# Side-chain replacements in a minibinder for a RelE/StbE toxin

The starting design is a 90-residue minibinder that lays its first helix across strands and helices of its target, with further contacts from its fourth helix. The target is a type II toxin-antitoxin system mRNA interferase toxin of the RelE/StbE family, from the DPANN group, or possibly one domain of it. All structures and binding effects here are computed estimates that experiments would have to confirm.

Target sequence: MSYEFIFTTLCEKQINKATRKNPLLKKIINNKIDEITLHPHHYKPLRYNFAGERRVHIMRNYVLKFKIDEKNKIITFIFFGHHDKAY

Starting design: MPDDPNDIFSRSRRGLKMLIYRVFVEAARRHGIDAEGIAAELAPLIEAGDEEGVKAVIRKYFPDHPEVRERLLALAEKDMKDLREQAKLQ

Co-folded model of the target and the binder:
Amino acid sequence: MSYEFIFTTLCEKQINKATRKNPLLKKIINNKIDEITLHPHHYKPLRYNFAGERRVHIMRNYVLKFKIDEKNKIITFIFFGHHDKAY
Amino acid sequence: MPDDPNDIFSRSRRGLKMLIYRVFVEAARRHGIDAEGIAAELAPLIEAGDEEGVKAVIRKYFPDHPEVRERLLALAEKDMKDLREQAKLQ
């Protein structure tokens, strides 16, 4: 099953800022997006998350969040940033 | 790079163009409107980023469905704006 993906404008800005001077991070994000588009349901939504948001970690310090639009076969990446390590 | 078809930002813009196309063509089909005609007119306008052209096509094909037309016009405005903003970041 083949999925297309889009970034929200916010997520695109976040990724562009983080990767502008970090081509290794950009490659790692690219590879993760490929994995997600091939097997999107491998990543379970958070328990009690009514918006159906799913997330993956990138390099221990980053979180990439996405949603699946099954009707249109579209994955929407909605957030990229450092995960909250407070406690 | 801007001309790399495998660049993730280029891929995302193609995905958004595909989503826009699918939503409007399916809306036409659901309402018994000429889905082949609207698809032929929309494809080059979406590719060119022509928001006003897309809106004009929506008004042309949904003259008798004002509630659907208004929802599709709002969606076109949002999604075409997103395409423009994302193109600027590159």
């Amino acid at each position: 099953m083949s999925y297309e993906f889009i970034f929200t404008t916010l997520c695109e800005k976040q990724i562009n800022k983080a990767t502008r001077k970090n081509p290794l991070l950009k490659k790692i994000i690219n590879n993760k997006i490929d994995e997600i588009t091939l097997h999107p349901h491998h990543y379970k939504p958070l328990r009690y998350n009514f918006a159906g948001e799913r997330r993956v970690h990138i390099m221990r310090n980053y979180v990439l969040k996405f949603k699946i639009d099954e009707k249109n076969k579209i994955i929407t990446f909605i957030f990229f940033g450092h995960h909250d390590k407070a406690y | 790079m801007p001309d790399d078809p495998n660049d993730i930002f280029s891929r995302s813009r193609r995905g958004l163009k595909m989503l826009i196309y699918r939503v409007f063509v399916e809306a036409a089909r659901r309402h018994g409107i000429d889905a082949e005609g609207i698809a032929a007119e929309l494809a080059p306008l979406i590719e060119a980023g022509d928001e006003e052209g897309v809106k004009a096509v929506i008004r042309k094909y949904f003259p008798d469905h004002p509630e659907v037309r208004e929802r599709l016009l709002a969606l076109a405005e949002k999604d075409m704006k997103d395409l423009r903003e994302q193109a600027k970041l590159q």

Early in the binder's helix 1, Ile8 and Phe9 rest against target Phe7, while Arg11 pairs with target Asp34. Farther along, Leu16 meets target Ile6, and Leu19 and Arg22 reach the target's loop at Asn72. Helix 4 lies against target Thr9, Glu12 and Lys13.

Each candidate is made from the best design so far, called the baseline, and compared with it. Replacements are always in the binder.

## Tyrosine in place of Ser12

What does tyrosine in place of Ser12 do to the starting design? It is predicted to diminish binding sharply. The serine, in helix 1, lies along the target strand from Phe5 to Phe7 and hydrogen-bonds to the backbone of Phe7. This sequence may depend on that bond, but the candidate cannot be placed reliably on the target, so the cause is uncertain. The baseline stands.

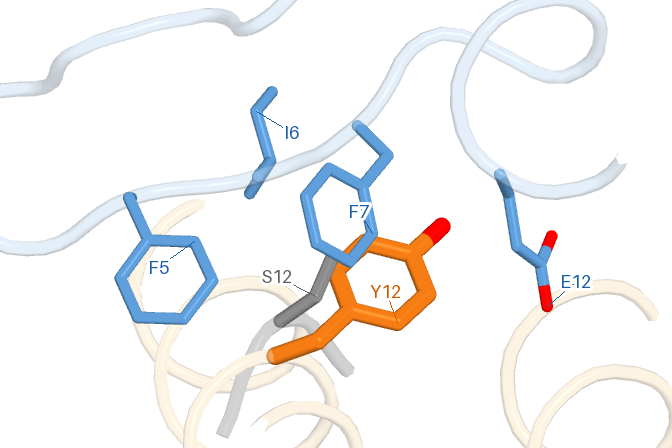
Tyrosine (orange) in place of Ser12 (gray), with target Phe5, Ile6, Phe7 and Glu12 in blue. The close-ups each come from a single predicted structure, whose polar contacts are dashed; the text counts only contacts that most of the models share.

## Aspartate in place of Arg30

Does aspartate in place of Arg30 make a difference? Predicted binding is essentially unchanged. The arginine, far along helix 1, holds a positive charge near the target's positive Lys71. Aspartate removes that pairing but finds no lasting partner, while binder Met18 settles against target Glu4. Relieving the repulsion seems insufficient, and the replacement is not kept.

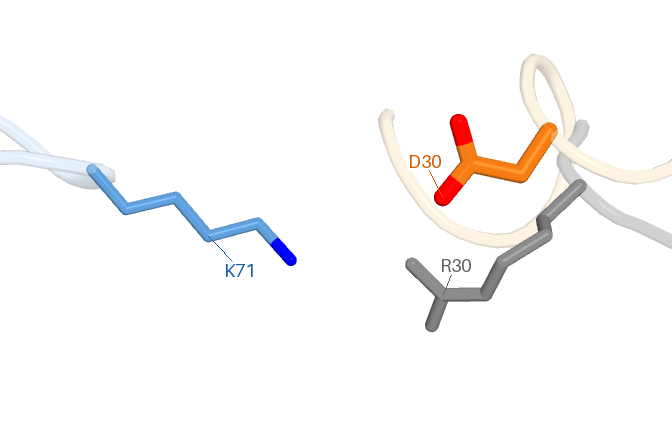
Aspartate in place of Arg30, shown with target Lys71.

## Isoleucine in place of Leu19, leucine in place of Gln86

How does the binder fare with isoleucine in place of Leu19 and leucine in place of Gln86? It is predicted to bind far worse. Leu19 touches target Asn72 and Ile74. Gln86, in helix 4, rests on target Glu12 and hydrogen-bonds to the backbone of target Phe7. Leucine's side chain cannot make that bond, and isoleucine suits helices less well than leucine. Either could matter, but no dependable bound structure emerges, and both are dropped.

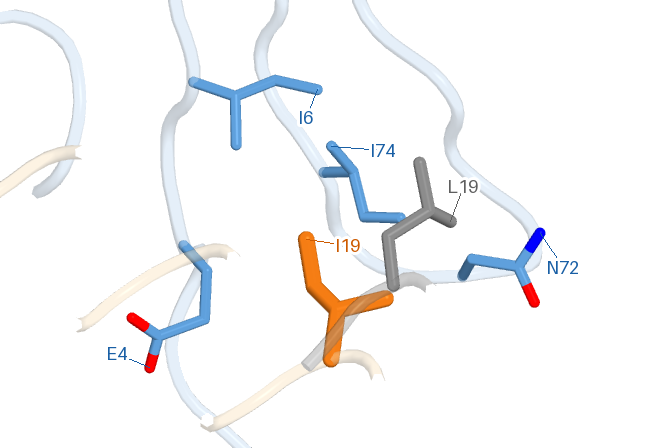
Isoleucine in place of Leu19, with target Glu4, Ile6, Asn72 and Ile74.

## Asparagine in place of Leu89

What follows from asparagine in place of Leu89? The candidate is expected to bind about as well as the baseline. At the end of helix 4, leucine leans on target Glu12 and Lys13. Asparagine gives up the lysine contact but stays against the glutamate and hydrogen-bonds to it, apparently an even trade. Leucine stays.

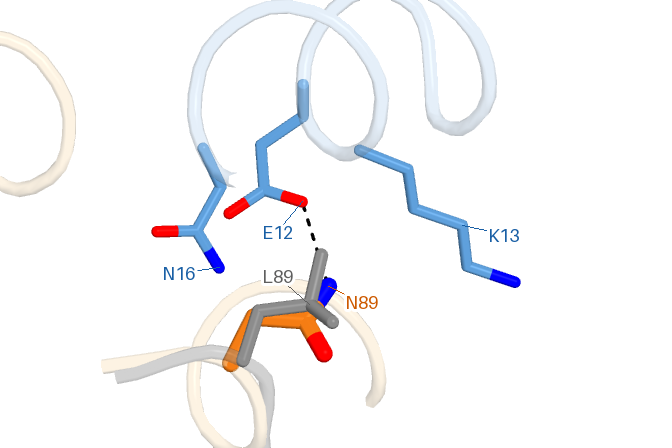
Asparagine in place of Leu89, near target Glu12, Lys13 and Asn16.

## Asparagine in place of His31

How about asparagine in place of His31? Predicted binding holds about level. Neither side chain at this helix 1 position keeps in touch with the target, which probably explains the result. The baseline is retained.

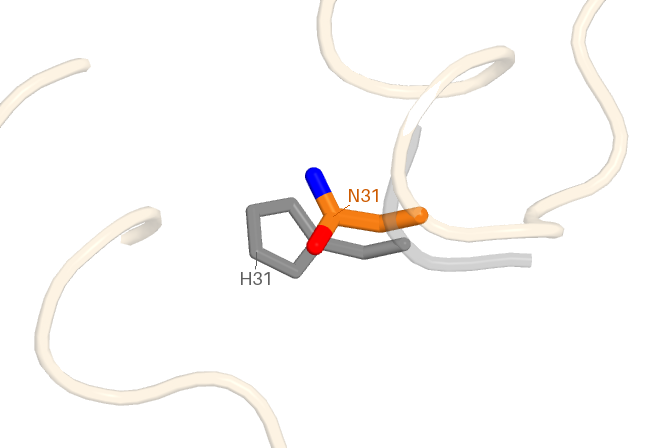
Asparagine in place of His31, with no target residue near enough to draw.

## Phenylalanine in place of Ile8, tyrosine in place of Arg22

What happens with phenylalanine in place of Ile8 and tyrosine in place of Arg22? Predicted binding is reduced, and neither is kept. Ile8 touches target Phe7 and Asn30, and the larger ring also reaches target Phe5, Ile15, Lys26, Ile29 and Ile33. Binder Arg14 gains a salt bridge to target Glu4 as well.

However, binder Arg11 loses its hydrogen bond to target Asn30, and Tyr22 merely rests on target Asn72, whose backbone the arginine bonded. The lost bonds may outweigh the added packing, though the two replacements cannot be judged separately.

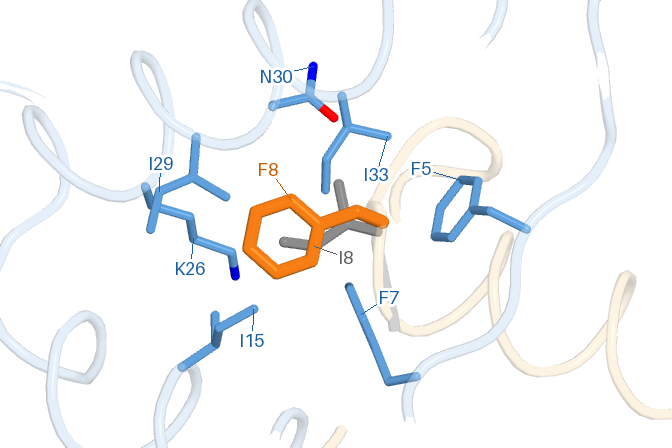
Phenylalanine in place of Ile8, among target residues including Phe5, Phe7, Ile29, Asn30 and Ile33.

## Tryptophan in place of Ser12, lysine in place of Leu89

Where do tryptophan in place of Ser12 and lysine in place of Leu89 lead? This candidate is expected to be a much weaker binder and is set aside. Its position on the target is unresolved. Tryptophan may disrupt the serine's bond to the target's Phe7 backbone, and lysine puts a positive charge where leucine touched target Glu12 and Lys13. Neither can be singled out.

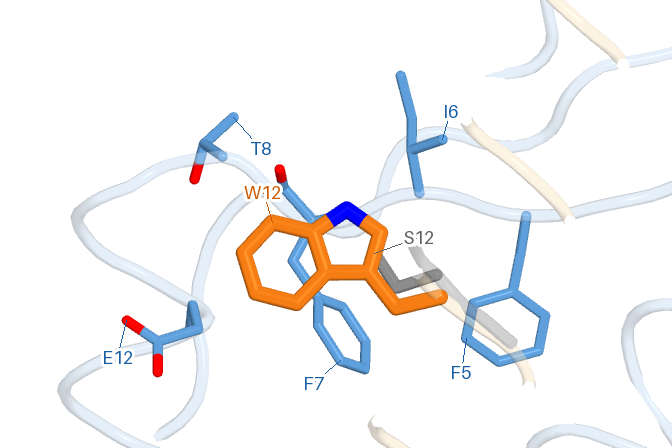
Tryptophan in place of Ser12, with target Phe5, Ile6, Phe7, Thr8 and Glu12.

## Asparagine in place of Phe9

What is the effect of asparagine in place of Phe9? The candidate is predicted to bind worse. The ring nestles among target Phe7, Glu12, Ile15, Asn16 and Lys26, whereas asparagine offers only a hydrogen bond to Asn16. Binder Ile8 picks up target Ile29, and Met18 picks up target Glu4, but these apparently cannot make up for the ring's broad nonpolar surface. Phe9 remains.

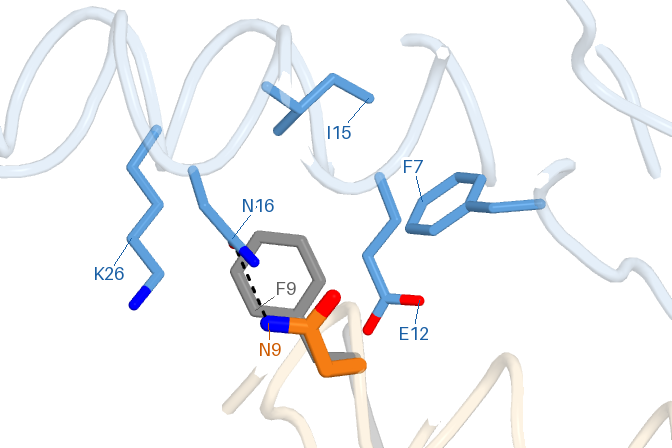
Asparagine in place of Phe9, with target Phe7, Glu12, Ile15, Asn16 and Lys26.

## Tyrosine in place of both Ile8 and Arg30

How does tyrosine in place of both Ile8 and Arg30 compare? Predicted binding is greatly reduced, so the baseline holds. No trustworthy arrangement of the complex is available to explain this. One possibility is that the isoleucine's site, against target Phe7 and Asn30, suits a bulky ring with a hydroxyl poorly, but the replacement near target Lys71 could also contribute.

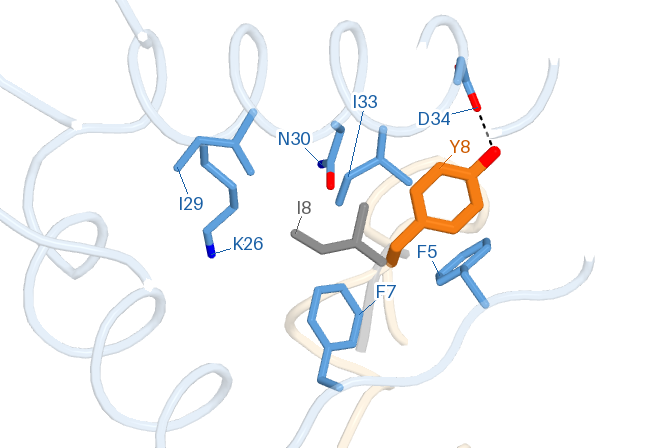
Tyrosine in place of Ile8, with target residues including Phe7, Lys26, Asn30 and Asp34.

## Alanine in place of Asp79

Does alanine in place of Asp79 change anything? It is predicted to boost binding, and this candidate becomes the baseline. Neither residue at this helix 4 position has a lasting target contact. Elsewhere, binder Arg22 gains a hydrogen bond to the backbone of target Lys73, and Met18 meets target Glu4. Alanine favors helices more than aspartate does, so it may steady the binder's fold, but the local contacts do not explain the gain.

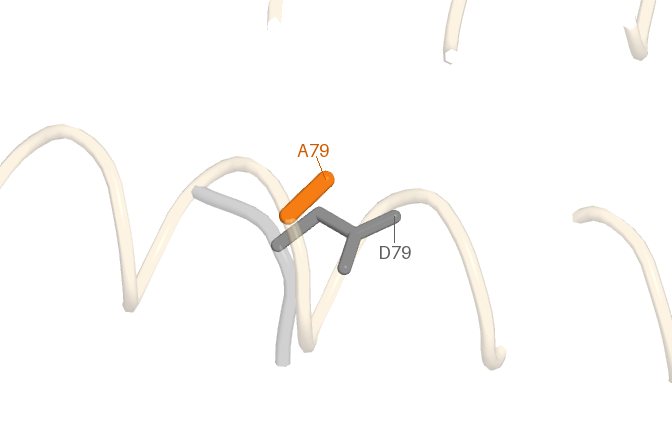
Alanine in place of Asp79, with no target residue within drawing range.

## Alanine in place of Arg30

And alanine in place of Arg30? Predicted binding is about the same. Alanine takes the positive charge away from target Lys71 and offers no contact in return. As with aspartate, removing the repulsion alone appears to be worth little. The baseline carries on without this replacement.

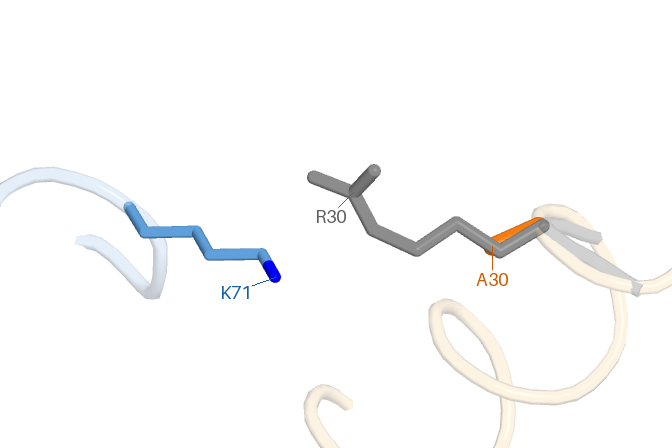
Alanine in place of Arg30, shown with target Lys71.

## Valine in place of Leu16, phenylalanine in place of Leu19

What comes of valine in place of Leu16 and phenylalanine in place of Leu19? Together they leave predicted binding practically unchanged. Position 16 still touches target Ile6, and position 19 still touches target Asn72 and Ile74. A salt bridge appears between binder Arg13 and target Glu12. The middle of helix 1 seems to accept some variation in nonpolar size, although opposing effects could cancel. Neither replacement is adopted.

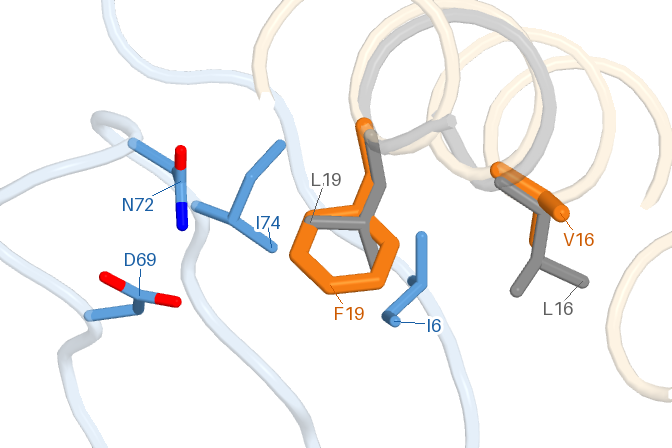
Valine in place of Leu16 and phenylalanine in place of Leu19, with target Ile6, Asp69, Asn72 and Ile74.

## Asparagine in place of Glu26, glutamate in place of Arg30

How does the design respond to asparagine in place of Glu26 and glutamate in place of Arg30? It is expected to be a stronger binder, and both join Ala79 in the baseline. Glu26 only grazes target Lys71, whereas asparagine hydrogen-bonds to that residue's backbone and to target Asn72. A helical turn away, Glu30 forms a salt bridge with target Lys71, turning repulsion into attraction. Binder Arg22 and Val23 now press against target Asn72, while Leu19 lets go of it.

Glutamate's extra length may explain why it reaches the lysine when aspartate does not. Since Asn26 arrives with it, though, the credit belongs to the pair.

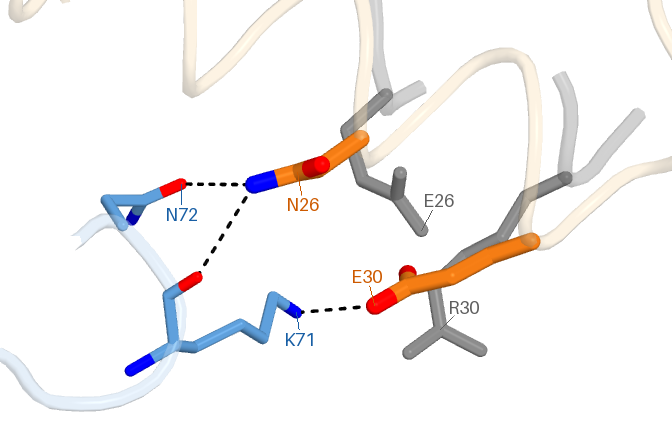
Asparagine in place of Glu26 and glutamate in place of Arg30, beside target Lys71 and Asn72.

## Histidine in place of Arg22

What does histidine in place of Arg22 bring? The candidate is predicted to bind much worse. In the baseline, arginine lies against target Met1 and Asn72 and hydrogen-bonds to the target backbone at Ser2, Asn72 and Lys73. The shorter histidine just brushes Asn72. Binder Asn26 also loses its hydrogen bonds and Val23 its contact, although Leu19 returns to target Asn72. Arginine's reach and hydrogen-bond donors appear to secure this whole region, and it is retained.

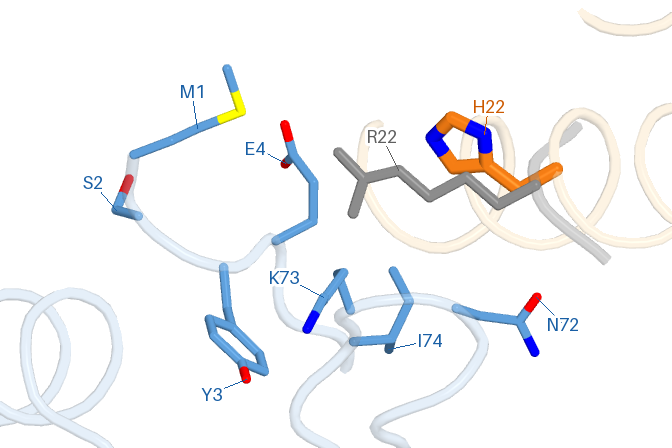
Histidine in place of Arg22, with target residues including Met1, Ser2, Asn72 and Lys73.

## Tyrosine in place of Ser12, on the current baseline

What does tyrosine in place of Ser12 do alongside Asn26, Glu30 and Ala79? Predicted binding is improved, and the tyrosine is carried forward. It gives up the serine's bond to the backbone of target Phe7, but stays against target Ile6 and Phe7 and extends to target Glu12. Binder Phe9 and Gln86 lose touch with that glutamate, and Gln86 loses its bond to target Phe7. In exchange, the backbone of binder Asn6 bonds to target Asn30, Ile8 reaches target Ile29, and Arg14 pairs with target Glu4.

The same replacement is predicted to diminish binding severely in the starting design. Perhaps firmer anchoring at the target's loop lets the binder adjust around the ring without losing its place.

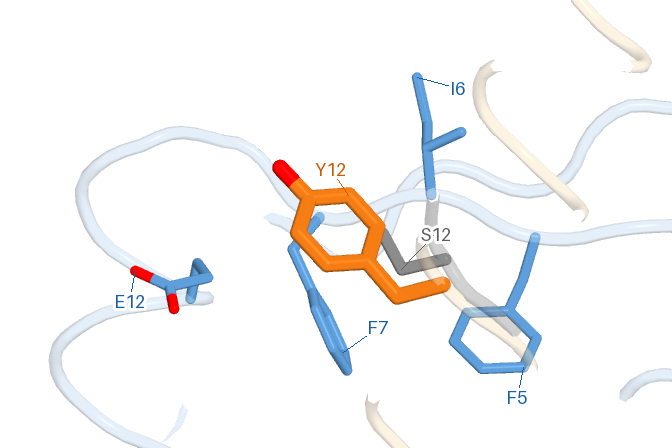
Tyrosine in place of Ser12, beside target Phe5, Ile6, Phe7 and Glu12.

## Aspartate in place of Asn26

How does aspartate in place of Asn26 fare? It is predicted to diminish binding greatly, so asparagine stays. The baseline's amide hydrogen-bonds to target Asn72. Aspartate has a similar shape, but its side chain cannot donate a hydrogen bond and adds negative charge near binder Glu30. These are tentative reasons, because the candidate's binding position is uncertain.

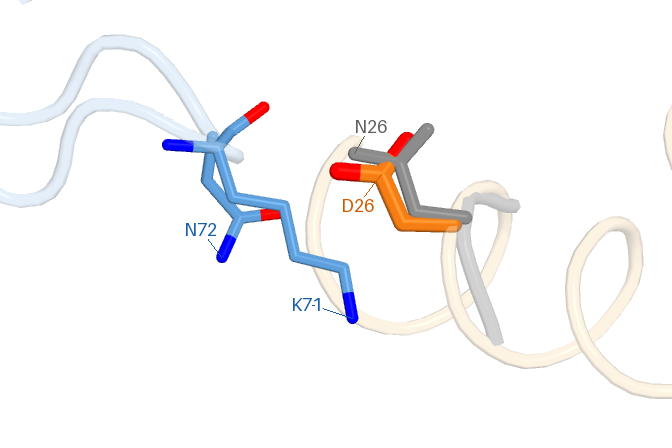
Aspartate in place of Asn26, laid onto the earlier design's pose, with target Lys71 and Asn72.

## The resulting design

The best design of the series has tyrosine in place of Ser12, asparagine in place of Glu26, glutamate in place of Arg30 and alanine in place of Asp79. It is predicted to bind far better than the start, and its interface is modelled with confidence.

Final design: MPDDPNDIFSRYRRGLKMLIYRVFVNAAREHGIDAEGIAAELAPLIEAGDEEGVKAVIRKYFPDHPEVRERLLALAEKAMKDLREQAKLQ

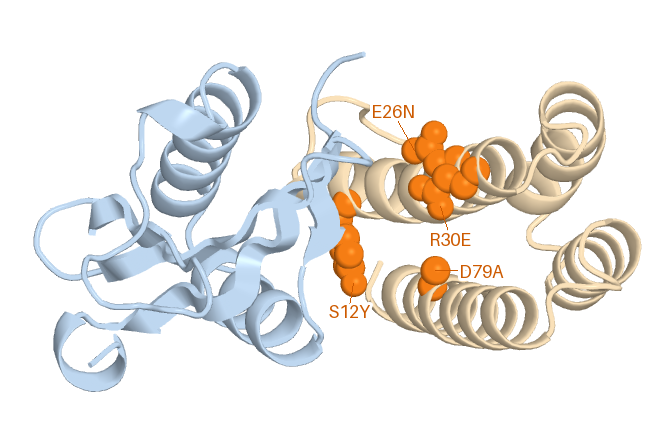
The whole final complex, with the target pale blue, the binder pale orange and side chains that differ from the start as orange spheres.

## What this target wants from a binder

Around target Phe7, the predictions favor nonpolar packing from binder Ile8 and the ring of Phe9. Charged binder residues border this patch: Asp7, Arg11 and Arg14 pair with target Lys26, Asp34 and Glu4, respectively. Nonpolar side chains at binder positions 16 and 19 cover target Ile6 and Ile74, with some apparent freedom in size.

At the target's loop, the predictions favor a long hydrogen-bond donor, binder Arg22, along with a neutral amide at position 26 combined with glutamate at 30. Away from the interface, they prefer alanine to aspartate at 79. Tyrosine at 12 is favored only in the design that already has Asn26, Glu30 and Ala79, so it should be judged in context.

The predictions argue against swapping binder Phe9 for a small polar residue, shortening Arg22 to histidine or putting aspartate at 26. Aromatic rings at position 8 also call for caution, though they appear only in paired replacements.